Interviewer: What is the target, and where does the binder sit?

Designer: It is a RelE/ParE family toxin from a type II toxin-antitoxin system in Actinomycetota. The site spans strands, helices and loops, mixing hydrophobic side chains with arginines. A 73-residue minibinder meets it with helices 1 and 3.

Interviewer: The target sequence is: MVRVKIQVLDRVTFRHPELSEEDVVIAVRSVMVDAQRESGAWMAIGLDGRGRNVELLYRVAGDVLVVYHAFTPPTKKFRRELDQLRRQR

The starting binder is: STPHQQYMIDLQLGYILEKLAELRGKHGGTANYKLLERLGEEHKKLTANPKATEEQVPALKKKIMSVIRKIEQ

Predicted complex (target, then binder):
Amino acid sequence: MVRVKIQVLDRVTFRHPELSEEDVVIAVRSVMVDAQRESGAWMAIGLDGRGRNVELLYRVAGDVLVVYHAFTPPTKKFRRELDQLRRQR
Amino acid sequence: STPHQQYMIDLQLGYILEKLAELRGKHGGTANYKLLERLGEEHKKLTANPKATEEQVPALKKKIMSVIRKIEQ
Repeated sequence: MVRVKIQVLDRVTFRHPELSEEDVVIAVRSVMVDAQRESGAWMAIGLDGRGRNVELLYRVAGDVLVVYHAFTPPTKKFRRELDQLRRQR
Repeated sequence: STPHQQYMIDLQLGYILEKLAELRGKHGGTANYKLLERLGEEHKKLTANPKATEEQVPALKKKIMSVIRKIEQ
């Protein structure tokens, strides 16, 4: 049982109608790679229930994970930044 | 593991367990359901293994999600 709450901001699904809130929640629960920016925000790539790779930006505040960006497929710019942050670990 | 890493592991394990419970009634006993059970155990072992490479976990997750899709089609 997951004890954390996942909140997907309304603008995410508004901006990207090909992604439902459920698609984003599944992607968060299926993150394959992640890294944290200096700002404290997390960059991640997960999988939705349709087999799409989904890029995600989220923050964790207490027991709530707040997704403020999601997009599919991941952009080259997003992957490059994520790779750079993971190498700096 | 870090608190964040454990948080994300718990989310992933929870999702797999929820799907196994959801699918048991209609699909329990099928080959794909049994495969999902085995992959779920493999995922649990892999995320607990300090020697696991970062490449092994994504590959396993892709396979798990693919099997779930096959069952739900």

What kind of evidence is there?

Designer: Every structure and outcome here comes from a prediction model, with no binding measured. Each mutant is compared with the parent, meaning the best design so far.

Interviewer: Is Arg69Glu, in binder helix 3, an upgrade over the parent?

Designer: No, it's a predicted downgrade. Either side chain rests against target Arg50, and glutamate forms no salt bridge there. Binder Gln12 also shifts its hydrogen bond from the backbone of target Val31 to that of Ser30, but these contacts don't clearly explain the loss.

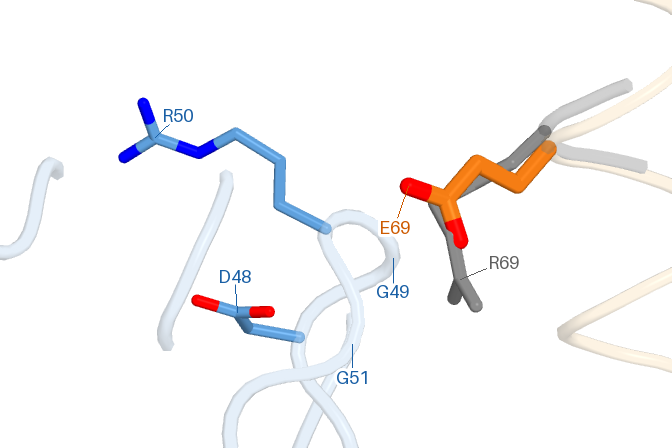
Arg69Glu beside target Arg50, with the old side chain gray, the new one orange and target residues blue. Dashes in these pictures mark polar contacts in a single prediction; the discussion ignores those that don't recur across predictions.

Interviewer: Does Glu54Asp, in the same helix, hurt or help binding?

Designer: Neither, as modelled. The shorter acid keeps the salt bridges to target Arg86 and Arg89, whose flexible side chains probably accommodate the difference.

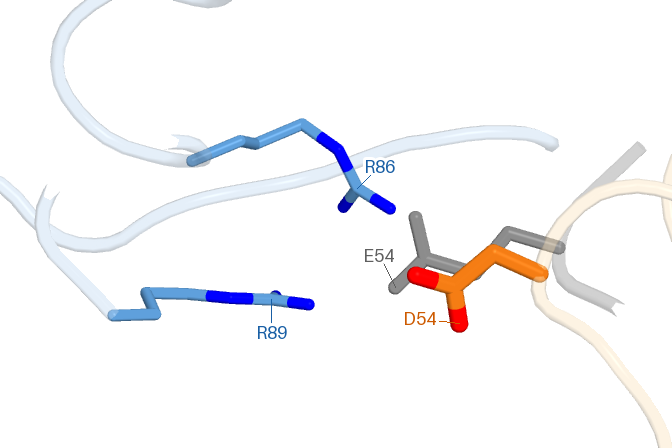
Glu54Asp with target Arg86 and Arg89.

Interviewer: Does His4Ile, in helix 1, give better affinity?

Designer: No, poorer predicted affinity. Histidine hydrogen-bonds to target Asp34 and Tyr58 and lies against the Trp42 and Tyr58 rings. Isoleucine touches Trp42 and Val60 but cannot make those bonds, which may account for the loss.

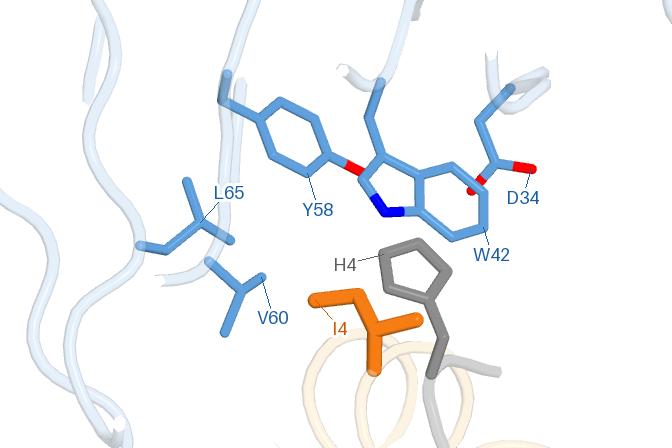
His4Ile with target Asp34, Trp42, Tyr58 and Val60.

Interviewer: Is Met65Arg, in helix 3, an upgrade?

Designer: No, it's a large predicted downgrade. Methionine fits against target Ser30 and Leu47, while arginine meets Leu47 and Gly49. Losing that fit and putting a charge beside leucine are both plausible costs.

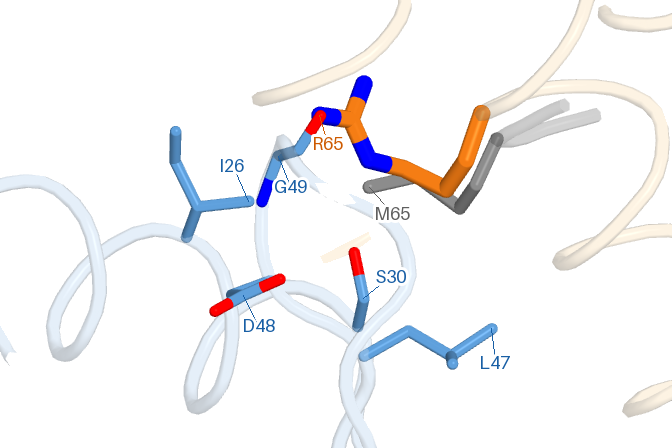
Met65Arg with target Ser30, Leu47 and Gly49.

Interviewer: Say whether Glu18Asp, in helix 1, hurts or helps.

Designer: Neither, in the prediction. Both acids form a salt bridge with target Arg29, so their length seems unimportant.

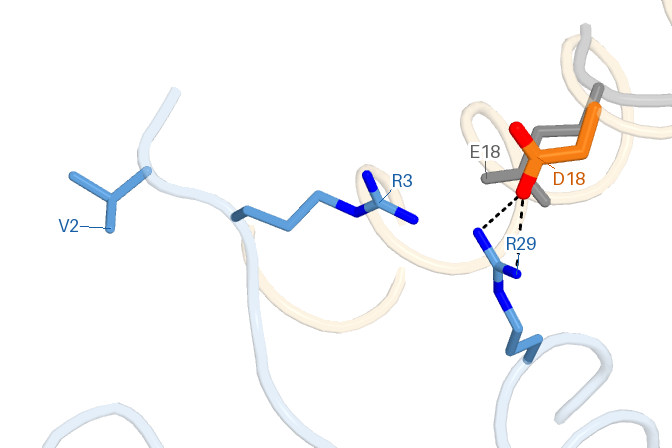
Glu18Asp with target Val2, Arg3 and Arg29.

Interviewer: Does Pro58Ala, in helix 3, improve on the parent's affinity?

Designer: Yes, computed affinity is better, and this mutant becomes the parent. Both residues touch target Met32, so that contact doesn't explain the gain. Proline lacks the backbone amide hydrogen that helices use, and replacing it probably steadies the helix.

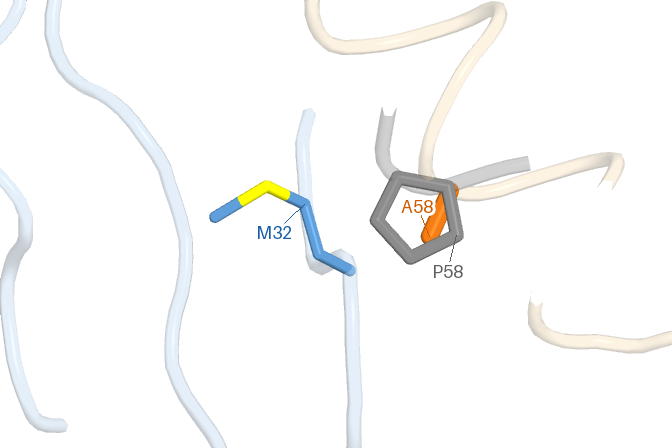
Pro58Ala with target Met32.

Interviewer: Is Leu11Met, in helix 1, an upgrade over this parent?

Designer: No, the model makes it a sideways move. Leucine touches target Val2, Ile6 and Arg29. Methionine exchanges Val2 for Val4, Val28 and Leu65, keeping the backbone hydrogen bond to Arg29. The wider reach brings no evident benefit.

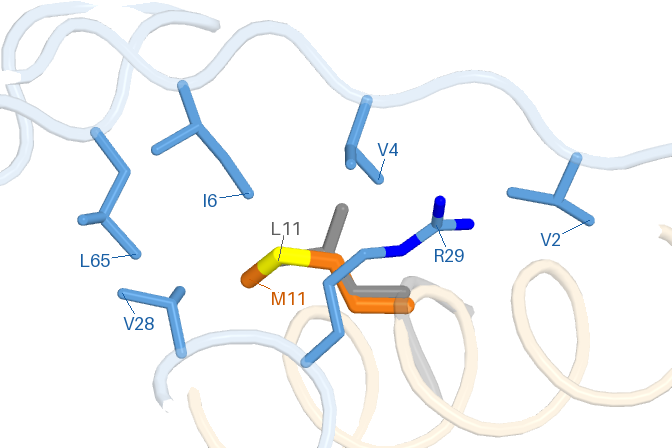
Leu11Met with target Val2, Val4, Ile6, Val28, Arg29 and Leu65.

Interviewer: Does Lys62Arg, in helix 3, hurt or help?

Designer: Neither, by prediction. Lysine leans on target Leu47, and arginine reaches Met32 too. Each has a hydrocarbon stem and a positive tip, which may make them interchangeable here.

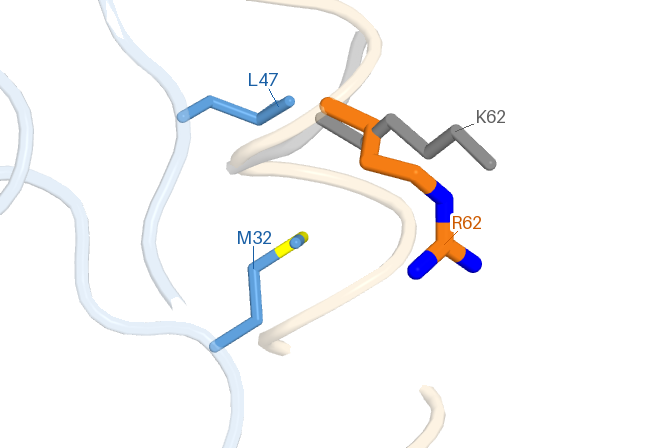
Lys62Arg with target Met32 and Leu47.

Interviewer: Does Ala58Ser give better affinity?

Designer: No, expected affinity is about equal. Alanine sits against target Met32, whereas serine only grazes it, suggesting that this contact contributes little.

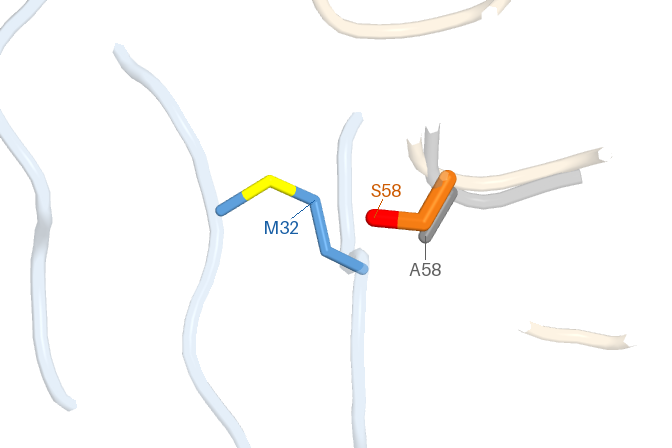
Ala58Ser with target Met32.

Interviewer: Is Met8Glu, in helix 1, an upgrade?

Designer: No, it's a steep predicted downgrade, and the binder sits differently. Methionine nestles against target Val28 and Val31. In the new pose, glutamate forms a salt bridge with target Lys77 but lies near the like-charged Glu81. The original hydrophobic patch probably cannot accommodate a carboxylate.

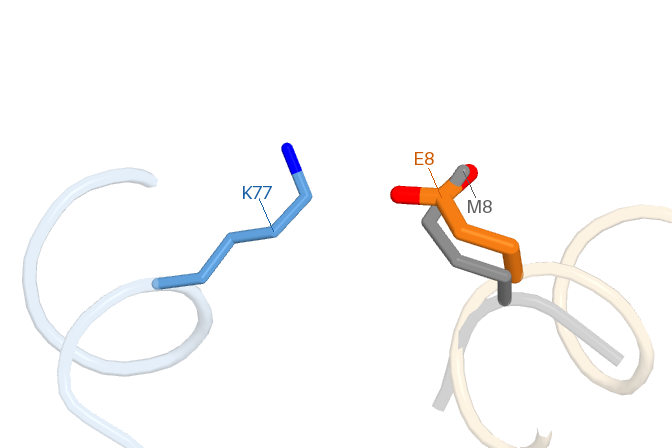
Met8Glu with target Lys77, the old binder laid onto the new pose.

Interviewer: Say whether Met65Val hurts or helps.

Designer: It hurts predicted binding badly. Valine keeps target Leu47 but loses Ser30, and new polar contacts elsewhere don't compensate. Since arginine also fares poorly, this position seems to need methionine's reach and nonpolar character together.

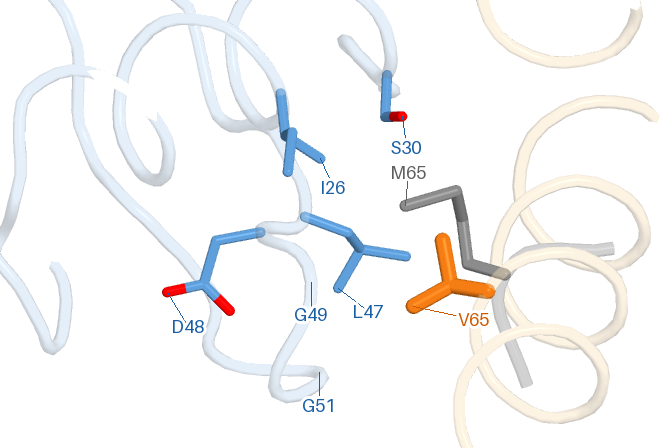
Met65Val with target Ser30 and Leu47.

Interviewer: Does Tyr7Met, in helix 1, give better affinity?

Designer: Yes, better modelled affinity, so the parent now carries Met7 along with Ala58. Tyrosine only brushes target Asp63 and Leu65, while methionine settles against Val4 and Val60. A flexible chain may fit those valines better than a rigid ring. Binder Lys61 also gains a hydrogen bond to the backbone of target Val31.

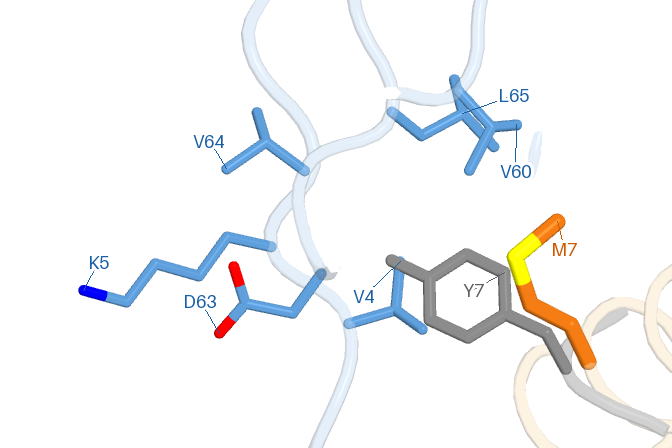
Tyr7Met with target Val4, Val60, Asp63 and Leu65.

Interviewer: Is His4Val an upgrade over that parent?

Designer: No, it's a predicted sideways move. Valine keeps target Trp42 and trades Tyr58, including its hydrogen bond, for Val60. Isoleucine makes similar contacts yet loses ground against the starting binder. The difference may be that histidine in this parent already lacks the bond to target Asp34, leaving less to lose.

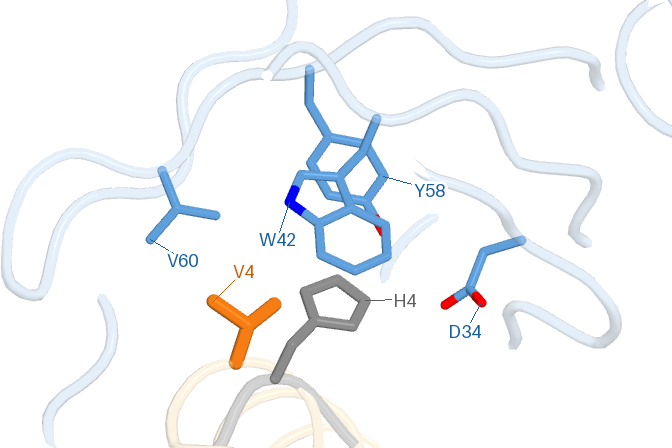
His4Val with target Asp34, Trp42, Tyr58 and Val60.

Interviewer: Does Ala58Ile hurt or help?

Designer: Neither, as computed. Isoleucine meets target Met32 just as alanine does. With serine also tolerated, the earlier gain here looks like the result of removing proline.

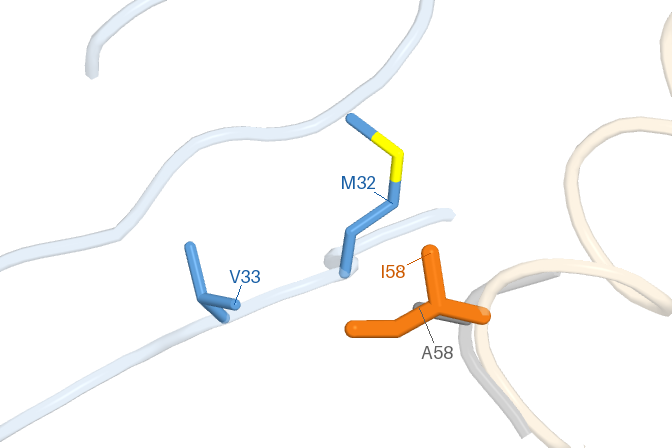
Ala58Ile with target Met32 and Val33.

Interviewer: With Met7 in place, does Lys62Arg give better affinity?

Designer: No, predicted affinity is again about equal. Here both lysine and arginine lie along target Met32 and Leu47, so the change preserves charge and partners alike.

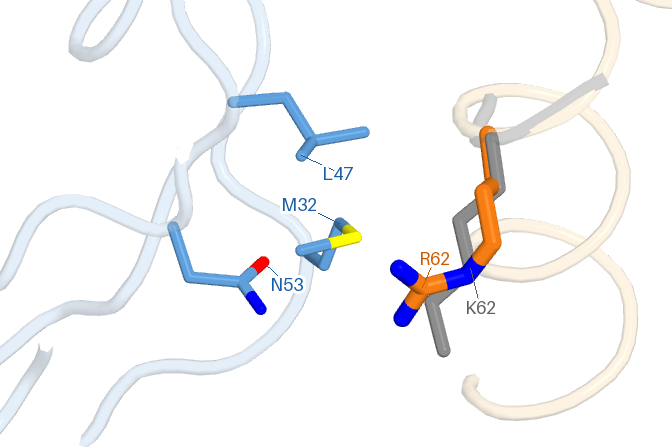
Lys62Arg with target Met32, Leu47 and Asn53.

Interviewer: Is Glu18Pro an upgrade?

Designer: No, it's a sideways move in the model. The salt bridge to target Arg29 disappears, and proline finds no lasting partner, so that bridge appears dispensable. The contacts don't explain why the helix tolerates proline here.

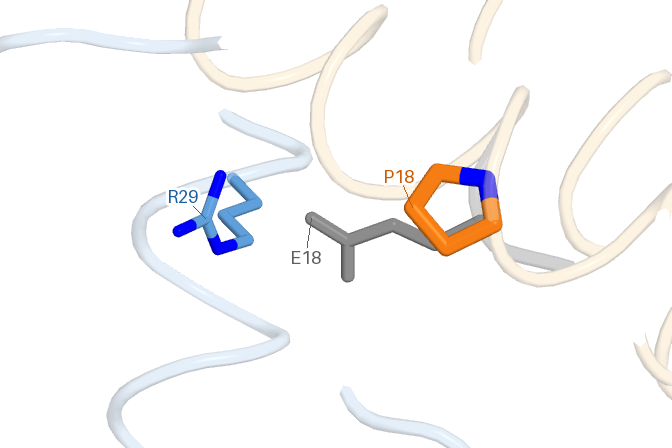
Glu18Pro with target Arg29.

Interviewer: Say whether Leu11Arg hurts or helps.

Designer: It hurts greatly, according to the prediction. Leucine touches target Arg29 and makes a backbone hydrogen bond to it. Arginine adds contacts with target Val4, Ile6 and Leu65 but loses that bond. A positive charge among hydrophobic residues, beside another arginine, is probably costly.

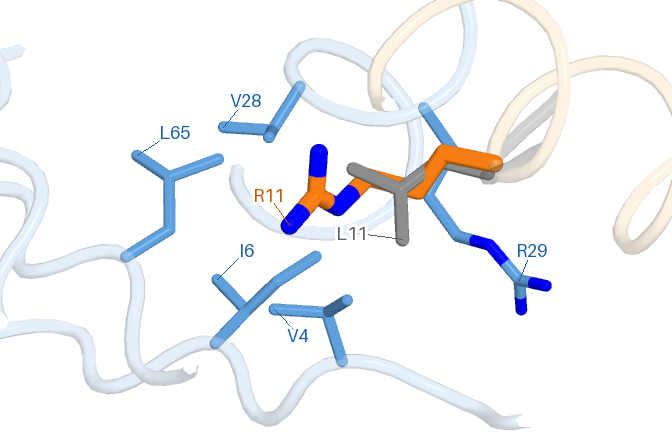
Leu11Arg with target Val4, Ile6, Arg29 and Leu65.

Interviewer: Does Arg69Gly give better affinity?

Designer: No, computed affinity is about equal. Arginine lies across target Gly49, Arg50 and Gly51, while glycine makes no consistent contact. That suggests the earlier glutamate penalty comes from adding the acid more than from removing arginine, though the parents differ.

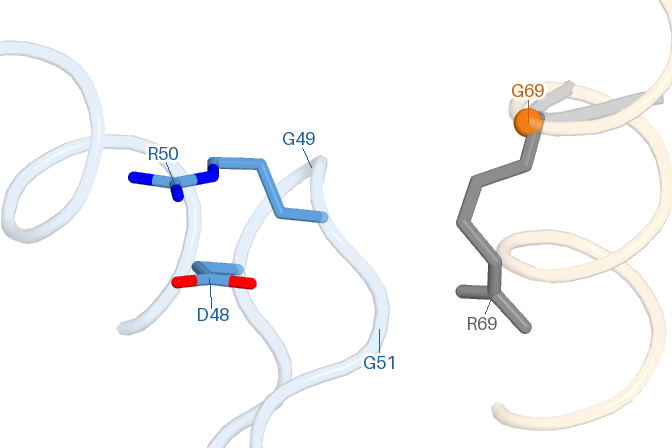
Arg69Gly with target Gly49, Arg50 and Gly51.

Interviewer: Is Leu11Met an upgrade on the parent carrying Met7?

Designer: No, it's another predicted sideways move. Methionine retains the contact and backbone hydrogen bond with target Arg29 and adds Ile6 and Val28. Either nonpolar chain seems sufficient, and leucine stays.

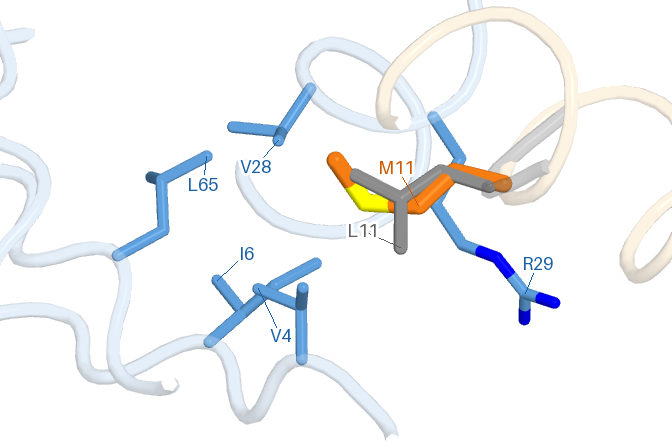
Leu11Met with target Ile6, Val28 and Arg29.

Interviewer: Which design ranks best overall?

Designer: The one carrying Pro58Ala and Tyr7Met, which is predicted to bind far better than the start and has a confidently modelled interface.

Its sequence is: STPHQQMMIDLQLGYILEKLAELRGKHGGTANYKLLERLGEEHKKLTANPKATEEQVAALKKKIMSVIRKIEQ

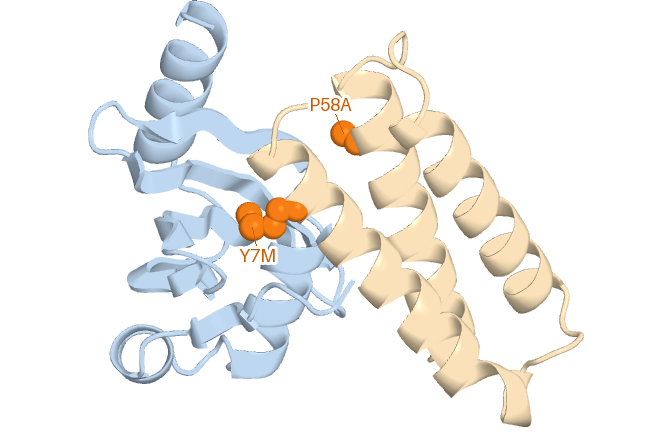
The final complex, with the target pale blue, the binder pale orange and the Tyr7Met and Pro58Ala side chains as orange spheres.

Interviewer: What does this target want from a binder?

Designer: The predictions favor well-fitted nonpolar side chains on both contacting helices. Binder Met8 covers target Val31 and Tyr58, binder Leu11 or Met11 lies against target Arg29, and binder Met65 spans target Ser30 and Leu47. Avoid charge at those binder positions, and avoid shortening Met65 to valine. At binder position 7, methionine against target Val4 and Val60 is favored over tyrosine.

At binder position 58, alanine, serine and isoleucine all serve, while proline is disfavored. Histidine suits position 4 beside target Trp42 and Tyr58, though valine matches it in the best design. Position 62 takes lysine or arginine, and position 54 takes either acid opposite target Arg86 and Arg89. The contacts from binder positions 18 and 69 appear optional, but the predictions argue against glutamate at 69.